Redesigning a minibinder against a NUDIX domain-containing protein

The target is a NUDIX domain-containing protein from an Acidimicrobiaceae bacterium.

Target sequence: MVAKPLIIAVGAVVAQDSKLLLVQRGKEPGAGTWAPPGGKVEPGETLEQAVARELFEETGLVGLPTSPAGWVEVESSSARYLIIDYFVNLDAASSPFTSVIAGDDASDAHWFELSSVSALPLADGVAEFFERIGLISPTK

Starting binder: SYNIPKNKKAKVGNIDKPENVIPLMEAIAEAFDIVNEDADDDIRALLGMGYEIESKYDEALSKLKDEKKKEELKKAFKKLKKEVEKREKLLKSR

Structure prediction before any mutation:
């Protein structure tokens, strides 16, 4: 018997001036939905290095993680996921609200008002994560 | 960006709340039980998660009010520490 692979990942919660940075998935499944920048930890990286790398690859912004925001543990039919998301402070040179560059498998990167995030088409599991860490209010 | 499958049993929490340190320590320790021992990069990533949550132990212990929760935290920390030390030794031996 072969155990499911364990996927170890990080994400970036970048919140400034009442806005949240999200990236839009460009590929199926979930094309057109929004999620935090993030992805798998790569060989040789610390978690913090992975957060900074994924943020840059997906948005062009430079930032440093400050503290864990929360975590997600999920299991699918194909894999188990353990994800730690960090709050991130952007480098001062990287903080223009209109100046993001989508990269990798994302089709767009955008700053959204925190009050508007719950109305976005969020990727599967992202709304629950944001609700559970207190970033947005639960829906009924 | 990552794609989290829909899951009604997801464990999620705000790590600033001391009671949430317990289930994260337990989740990381369980991940060590299932990780492929030959997957050095995955072990290193889990060690990083272990170090991160271990650093929250003293503050979480001091903030918890319930003696049962304090004992749960101590137990979870001891188990996590054991798993971390085991994998540190494993990697060093390679």
């Amino acid at each position: 018997m072969v155990a499911k692979p364990l996927i170890i990942a990080v994400g970036a919660v970048v919140a400034q001036d009442s806005k949240l940075l999200l990236v839009q998935r460009g590929k199926e499944p979930g094309a057109g939905t929004w999620a935090p920048p993030g992805g798998k930890v790569e060989p040789g990286e610390t978690l913090e290095q992975a957060v900074a790398r994924e943020l840059f690859e997906e948005t062009g912004l430079v930032g440093l993680p400050t503290s864990p925001a929360g975590w997600v543990e999920v299991e699918s039919s194909s894999a188990r996921y353990l994800i730690i998301d960090y709050f991130v402070n952007l480098d001062a040179a990287s903080s223009p609200f209109t100046s993001v560059i989508a990269g990798d498998d994302a089709s767009d990167a955008h700053w959204f008002e925190l009050s508007s995030v719950s109305a976005l088409p969020l990727a599967d599991g992202v709304a629950e994560f944001f609700e559970r860490i207190g970033l947005i209010s639960p829906t009924k | 960006s990552y794609n989290i499958p829909k899951n009604k049993k997801a464990k999620v929490g705000n790590i600033d709340k001391p009671e949430n340190v317990i289930p994260l320590m337990e989740a990381i320790a369980e991940a060590f039980d299932i990780v492929n021992e030959d997957a050095d990069d995955d072990i290193r990533a889990l060690l990083g998660m272990g170090y991160e949550i271990e650093s929250k132990y003293d503050e979480a212990l001091s903030k918890l009010k319930d003696e049962k929760k304090k004992e749960e935290l101590k137990k979870a920390f001891k188990k996590l520490k054991k798993e971390v030390e085991k994998r540190e030794k494993l990697l060093k031996s390679r």

The structures and the binding outcomes described here were all computed, and no laboratory affinity measurement supports any of them.

Carrying L24Q + A31Q + L46I + K56R, the binder was predicted to attach to the target much less firmly than the starting design, which stayed the current lead. In that lead, L24 on the binder's first helix lay against the target's W71, A31 on the same helix met L6, and L46 on the second helix met L6 and I8. K56 had no steady partner. With the four mutations the model found no reliable placement for the binder, so no new contacts can be read. One plausible reason is that two glutamines brought polar groups to places where the target offers greasy or aromatic surface. The trial cannot say which mutation mattered most.

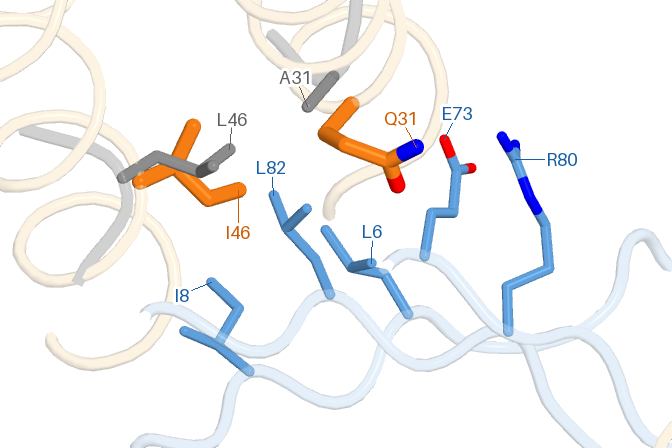
Close-up of L46I and A31Q, with the old side chains gray, the new ones orange and target residues L6, I8, E73, R80 and L82 blue. Only one of the repeated predictions is pictured each time, with dashes for its possible hydrogen bonds; the text follows the consensus of the predictions, so the two can differ.

A31Q + D42Q + E52Q + K56I: a much worse binder by prediction, so the starting design remained the lead. A31 had rested against target L6 and D42 against target I8. E52, on the second helix, had touched P68 and Y86 and hydrogen-bonded to Y86, although it also sat near the like-charged E48. Once more the model could not place the changed binder with confidence. A31Q was common to both trials so far, and a longer, polar side chain facing L6 may have been part of the trouble, but neither trial isolates it.

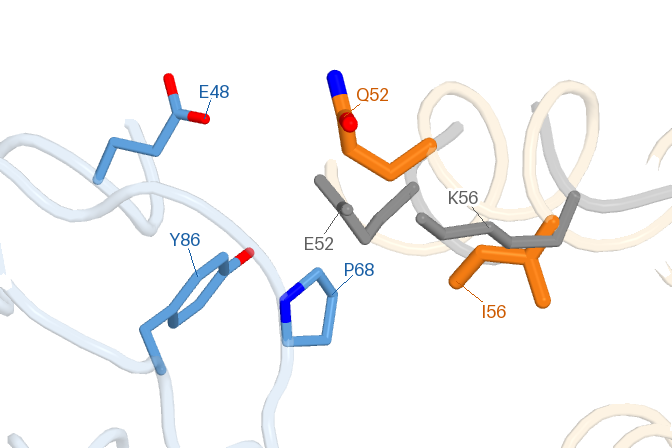
Close-up of E52Q and K56I, the variant laid onto the earlier design's pose, with target residues E48, P68 and Y86.

Binding with L24F + K56Y was predicted to improve, and this version became the current lead. L24 had touched only W71 of the target; F24 kept that contact and added L82 and I84. At position 56, where lysine had found nothing steady, tyrosine settled against P68. The one listed loss was E52's packing against Y86. The likely reason is that larger aromatic side chains covered more of the target's greasy surface, though the two mutations were not tested apart.

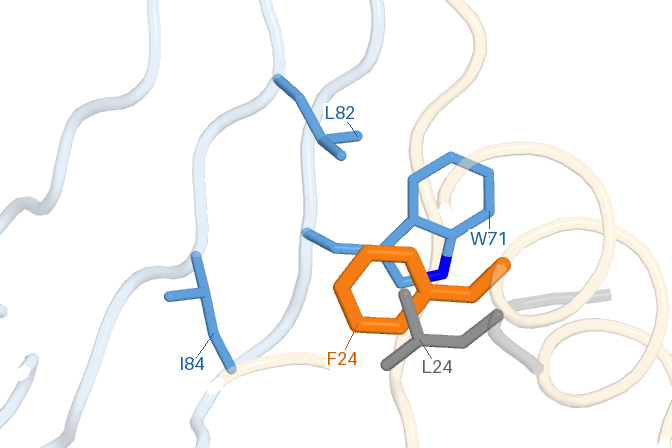
Close-up of L24F, with target residues W71, L82 and I84.

The modelled interface with K11W + G13L was likely much worse than that of the current lead, which was kept. Both residues lie on the binder's edge strand. K11 paired backbone to backbone with the target's E73, formed a salt bridge with it and touched W71, while G13 paired through its backbone with W71. No dependable pose emerged for the variant. Two bulky side chains may simply have been too large for this closely paired strand.

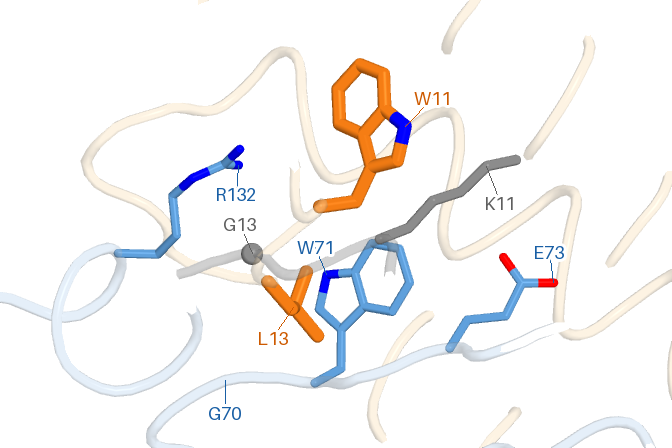
Close-up of K11W and G13L, the variant laid onto the earlier design's pose, with target residues G70, W71, E73 and R132.

The predicted effect of N3V + K11Y + G13P + N20H on binding was unfavorable, and the lead did not change. V3 lost the contact N3 had made with target R25. Y11 kept the backbone pairing with E73 but gave up the salt bridge and the packing around it. P13 lost the backbone bond to W71 and only grazed W71 and R132, and H20 lost N20's faint touch on W71. The whole pose shifted, and F24 came away from I84. Proline is a poor partner in strand pairing, which may account for some of the loss.

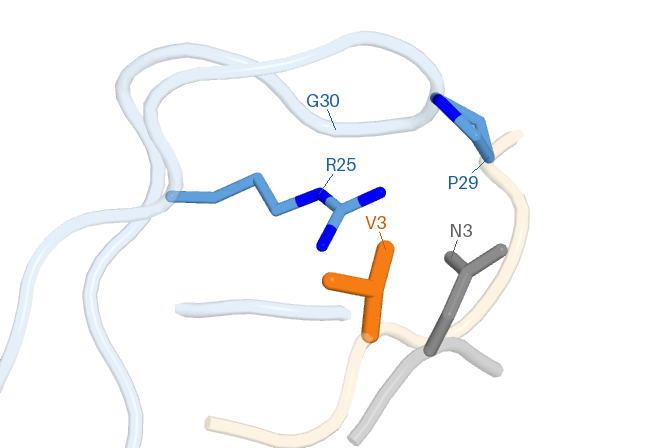
Close-up of N3V, with target residues R25, P29 and G30.

Introducing N14D + D16N + F24L + I34V into the binder was predicted to lower its affinity for the target, so the lead stood. D14 still met I133, and N16 gained light touches on P68, A69 and F87. I15 also gained packing and a backbone hydrogen bond with A69. Against that, L24 kept W71 but lost L82 and I84, V34 lost I34's contact with L6, and K11 lost its salt bridge with E73. The smaller side chains at 24 and 34 probably covered less greasy surface, a reading in keeping with the earlier trial that put phenylalanine at 24.

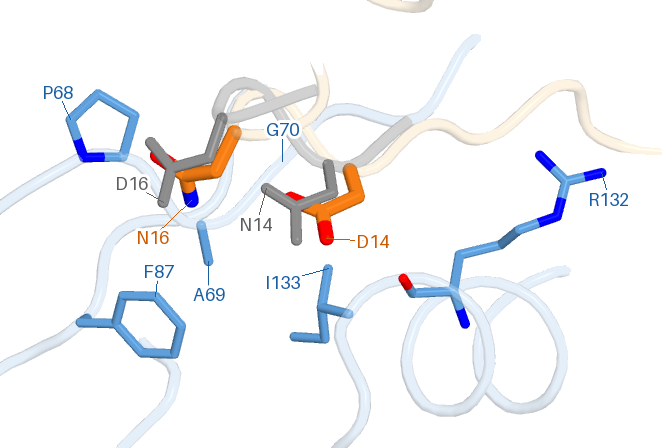
Close-up of N14D and D16N, with target residues P68, A69, G70, F87, R132 and I133.

Carrying S1Y + G13D + A45V + L46M, the binder was predicted to attach to the target much less firmly, and the lead was retained. V45 still met I8 and V41, and M46 still met L6 and I8, so the second helix looked little changed. The differences lay elsewhere. Y1 lost the backbone hydrogen bonds S1 had made with G38 and E58, and D13 touched W71 but no longer paired with its backbone. P23 and A31 also lost their contacts with W71 and L6. The lost hydrogen bonds are a reasonable suspect, though four mutations came together.

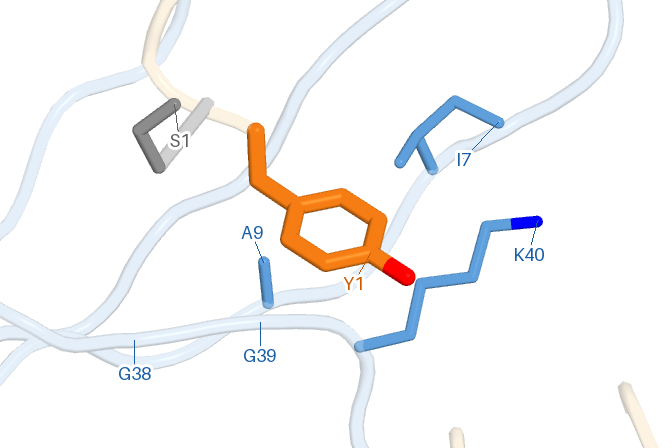
Close-up of S1Y, the old binder laid onto the new pose, with target residues I7, A9, G38, G39 and K40.

I28A + A45E: a much worse binder by prediction, leaving the lead in place. I28 had made only light contact with the target's L82, whereas A45 had nestled against I8 and V41. The model gave no trustworthy arrangement for the variant. A negative charge at 45 would face two greasy target residues, which probably does not suit that spot, but the loss of I28's bulk cannot be ruled out as a contributor.

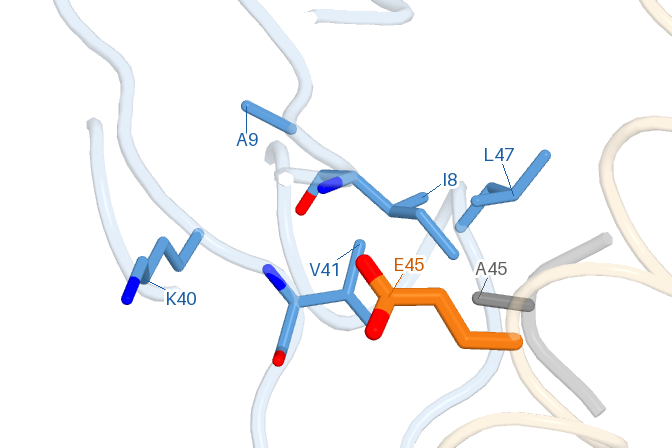
Close-up of A45E, the variant laid onto the earlier design's pose, with target residues I8, A9, K40, V41 and L47.

Binding with P5I + G48F was predicted to worsen, and the lead was unchanged. P5, in the binder's opening loop, had touched S76 and Y81 of the target; I5 touched nothing steadily. G48 had brushed L47, and F48 lost even that. Nearby, I4 came off V74 and K11 lost both its packing and its salt bridge with E73. The two larger greasy side chains seem to have found no greasy partner to repay their added size.

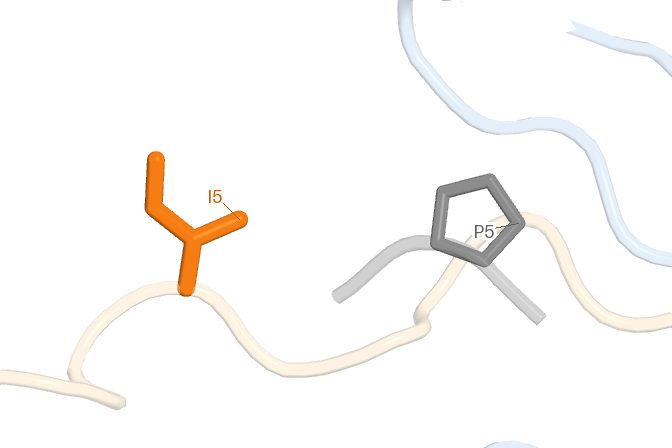
Close-up of P5I, the old binder laid onto the new pose, with no target residue close enough to be drawn.

The modelled interface with G13Y + A27E was likely much worse than that of the current lead, which carried on. Y13 kept the backbone pairing with W71 and even packed against its ring. E27 formed a salt bridge with R80 but also came close to E73, another negative charge. I15 lost G70 and P23 lost W71. Repulsion between E27 and E73 may have offset the new salt bridge, though the contacts alone do not account for so large a drop.

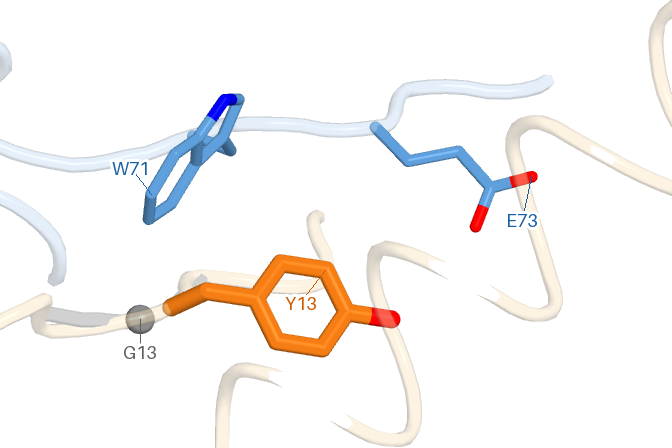
Close-up of G13Y, with target residues W71 and E73.

The predicted effect of F24W + E30I on binding was unfavorable, and the lead held its place. W24 left W71, L82 and I84 and met only I8. I30 lost the salt bridge E30 had made with R80, along with its closeness to E73, and lay against P68 instead. The binder as a whole sat differently on the target. Tryptophan may be too large for the place phenylalanine had filled, but the change at 30 happened at the same time.

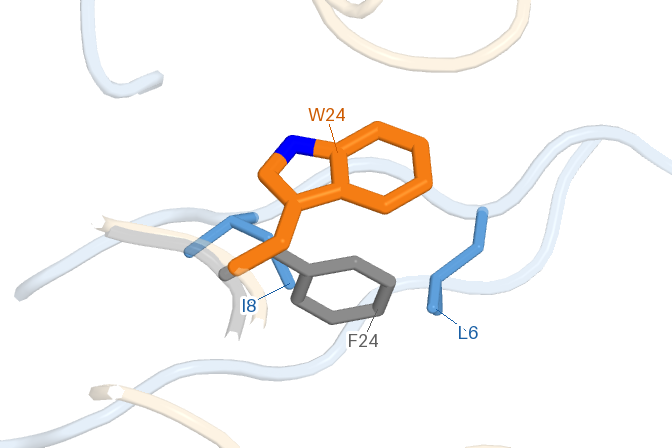
Close-up of F24W, the old binder laid onto the new pose, with target residues L6 and I8.

Introducing I28L + V35Y into the binder was predicted to lower its affinity for the target by a large margin, so the lead was not replaced. L28 made the same light contact with L82 as isoleucine had. Y35 lost V35's contact with L6, and A31 lost L6 as well. N3 let go of R25, and K11 lost its salt bridge with E73. I15 gained a backbone hydrogen bond with A69, and M49 gained P68. Tyrosine, larger than valine and partly polar, was probably a poor match for greasy L6.

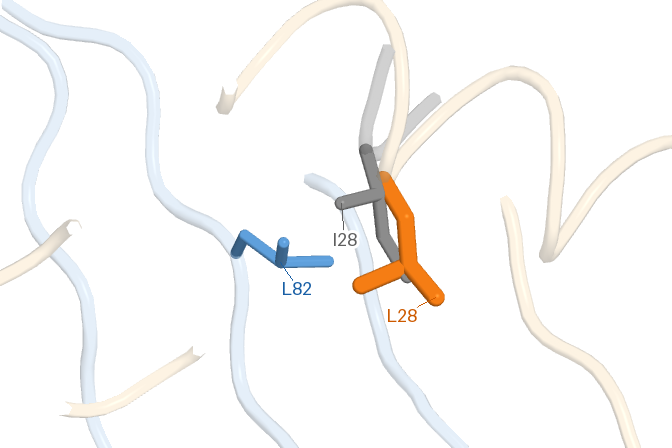
Close-up of I28L, with target residue L82.

Carrying I15M + N20D + V35I + F77L, the binder was predicted to attach to the target much more firmly, and it became the new lead. M15 kept P68 and G70, and it gained A69 both as a packing partner and through a backbone hydrogen bond, while giving up I15's contact with W71. D20, which replaced an asparagine that had only brushed W71, made a backbone hydrogen bond to W71 and a salt bridge with R132. I35 stayed against L6, and position 77 touched nothing before or after. N14's side chain now hydrogen-bonded to the backbone of R132, and K17 also reached that residue. In exchange, Y2, N3 and I4 lost contacts with I83, R25 and V74. The pairing of opposite charges between D20 and R132 is a likely contributor, but no trial separated it from the other mutations.

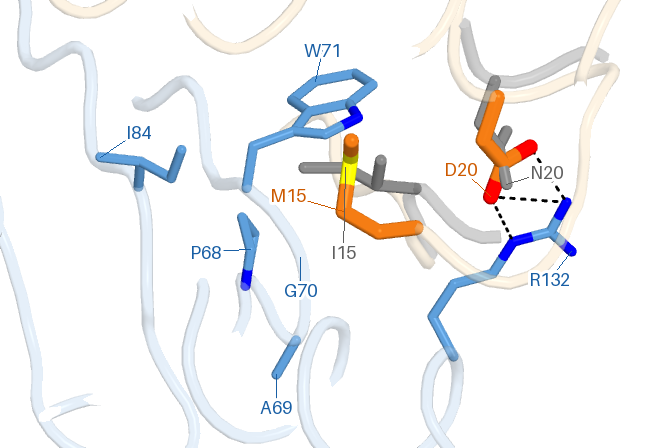
Close-up of I15M and N20D, with target residues P68, A69, G70, W71, I84 and R132.

N7D + K17N + L46P + E52D: a much worse binder by prediction, so the new lead stayed. Position 7 had no steady contact either way. N17 hardly reached R132, and P46 traded I8 for V41. In the lead, E52 touched P68 and I84 and hydrogen-bonded to Y86; D52 kept only its closeness to like-charged E48. The pose shifted, and I35 lost L6. Aspartate has the same charge as glutamate on a shorter side chain, which may explain the contacts lost at 52, though the proline placed in a helix is just as open to suspicion.

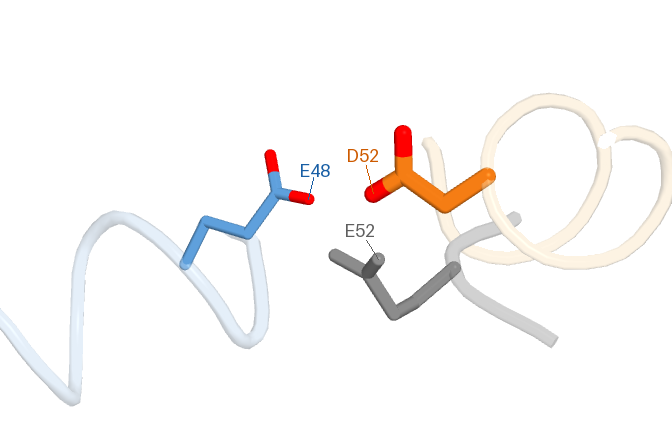
Close-up of E52D, the old binder laid onto the new pose, with target residue E48.

Binding with A10R + G13M was predicted to worsen greatly, and the lead went forward unaltered. On paper the contacts looked generous. R10 formed salt bridges with D124 and E128 of the target, where A10 had made only light touches. M13 kept the backbone pairing with W71 and packed against it too. K9 lost E75, K11 lost W71 and V12 lost V72, while M15 gained W71. These changes do not explain the size of the drop.

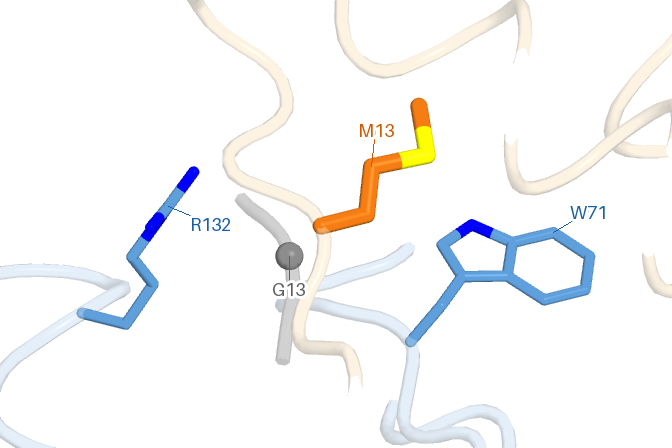
Close-up of G13M, with target residues W71 and R132.

The modelled interface with V12Q + N14S was likely worse than that of the current lead, which remained. Q12 kept V72, E128 and F129 and gained a side-chain hydrogen bond to the backbone of F129, but it lost R132. S14 kept I133 and lost both the hydrogen bond and the packing N14 had made with R132. K17 left R132 as well, and D20 lost its backbone hydrogen bond to W71. Serine is shorter than asparagine, which probably weakened the hold on R132.

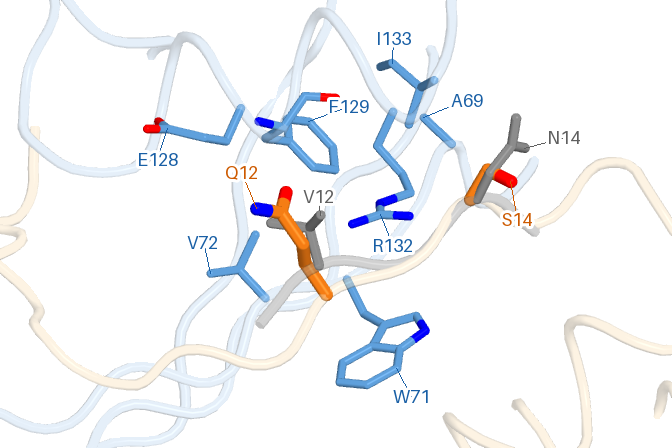
Close-up of V12Q and N14S, with target residues A69, W71, V72, E128, F129, R132 and I133.

The predicted effect of E19A + D41I on binding was strongly unfavorable, and the lead was kept. E19 had lightly touched R132, and D41 had rested against P43; A19 and I41 met nothing steadily. The pose shifted, with K17 losing R132 and K9 losing E75, while M15 gained W71 and E52 gained L47. Removing a negative charge near positively charged R132 may have hurt, but the contacts lost directly were modest beside the predicted drop.

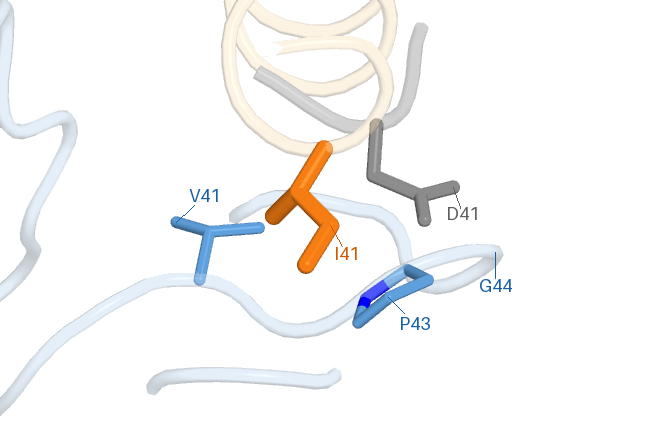
Close-up of D41I, with target residues V41, P43 and G44.

Introducing N14K + E52R into the binder was predicted to lower its affinity for the target, so the lead did not move. K14 still touched R132 but lost the hydrogen bond to its backbone and the contact with I133. R52 formed a salt bridge with E48, replacing a like-charge clash with an attraction, yet it gave up P68, I84 and the hydrogen bond to Y86. K17 and D20 lost contacts with R132 and W71. Setting a positive lysine beside positive R132 was probably unhelpful.

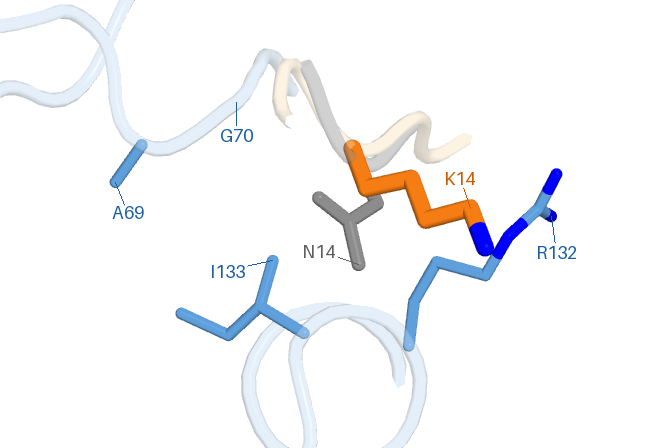
Close-up of N14K, with target residues A69, G70, R132 and I133.

Carrying A45G + E52D, the binder was predicted to attach to the target much less firmly, and the lead was again retained. G45 lost I8 and V41, keeping only a faint touch on the target's own E45. D52 made no steady contact at all, having lost P68, I84 and Y86. The pose shifted, I35 left L6 and M49 left L82. Glycine has no side chain to cover I8 and V41, which may explain part of the loss.

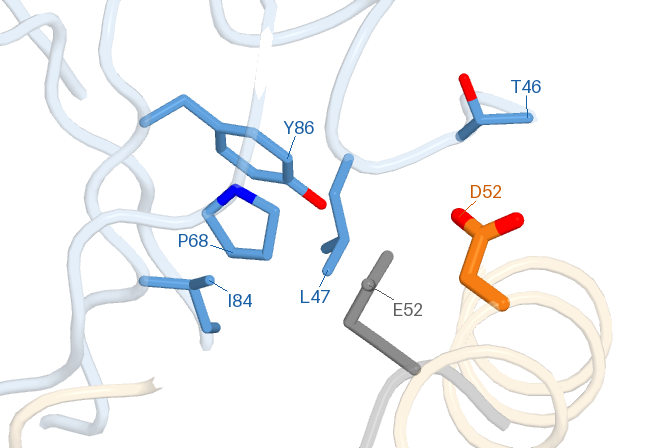
Close-up of E52D, with target residues T46, L47, P68, I84 and Y86.

The best design overall was therefore the lead that combined L24F + K56Y with I15M + N20D + V35I + F77L. It was predicted to bind far better than the starting design.

Final binder: SYNIPKNKKAKVGNMDKPEDVIPFMEAIAEAFDIINEDADDDIRALLGMGYEIESYYDEALSKLKDEKKKEELKKALKKLKKEVEKREKLLKSR

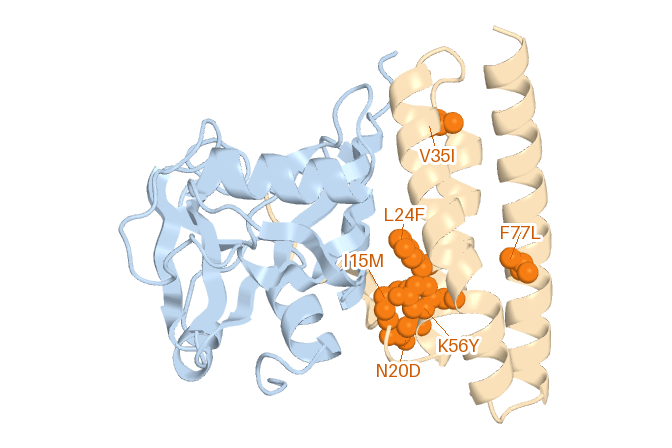
The whole final complex, with the target pale blue, the binder pale orange and the side chains that differ from the start shown as orange spheres.

Taken together, the predictions favor a binder that pairs its edge strand with the target and covers the greasy patches beside it. K11 and G13 pair through their backbones with the target's E73 and W71. Glycine looks best at 13: leucine, proline, aspartate, tyrosine and methionine all came out worse, even when the pairing survived, though always alongside other mutations. Lysine was favored over tryptophan and tyrosine at 11, but its salt bridge with E73 is absent from the final interface and so cannot be essential.

Around R132, the favored pattern is an acidic side chain at 20 and asparagine at 14, where aspartate, serine and lysine each appeared in a weaker design. Position 12 seems to want a greasy side chain against V72 and F129, and methionine at 15 suits P68, A69 and G70.

On the helices, position 24 calls for a phenylalanine facing W71, L82 and I84; glutamine, leucine and tryptophan all fared worse in company. Positions 31 and 35 should stay greasy and modest in size against L6, and alanine is the safest choice at 45, beside I8 and V41. Glutamate at 52 is favored despite its closeness to E48, since glutamine, aspartate and arginine all lost out, and tyrosine at 56 adds cover over P68.

What to avoid is polar or charged side chains facing L6, I8 and V41, bulk on the paired strand, and swaps that shorten a side chain already in good contact. A new salt bridge or extra contact was no guarantee of a better prediction. Because every trial changed at least two residues, these lessons are best held as leanings, to be tested one mutation at a time.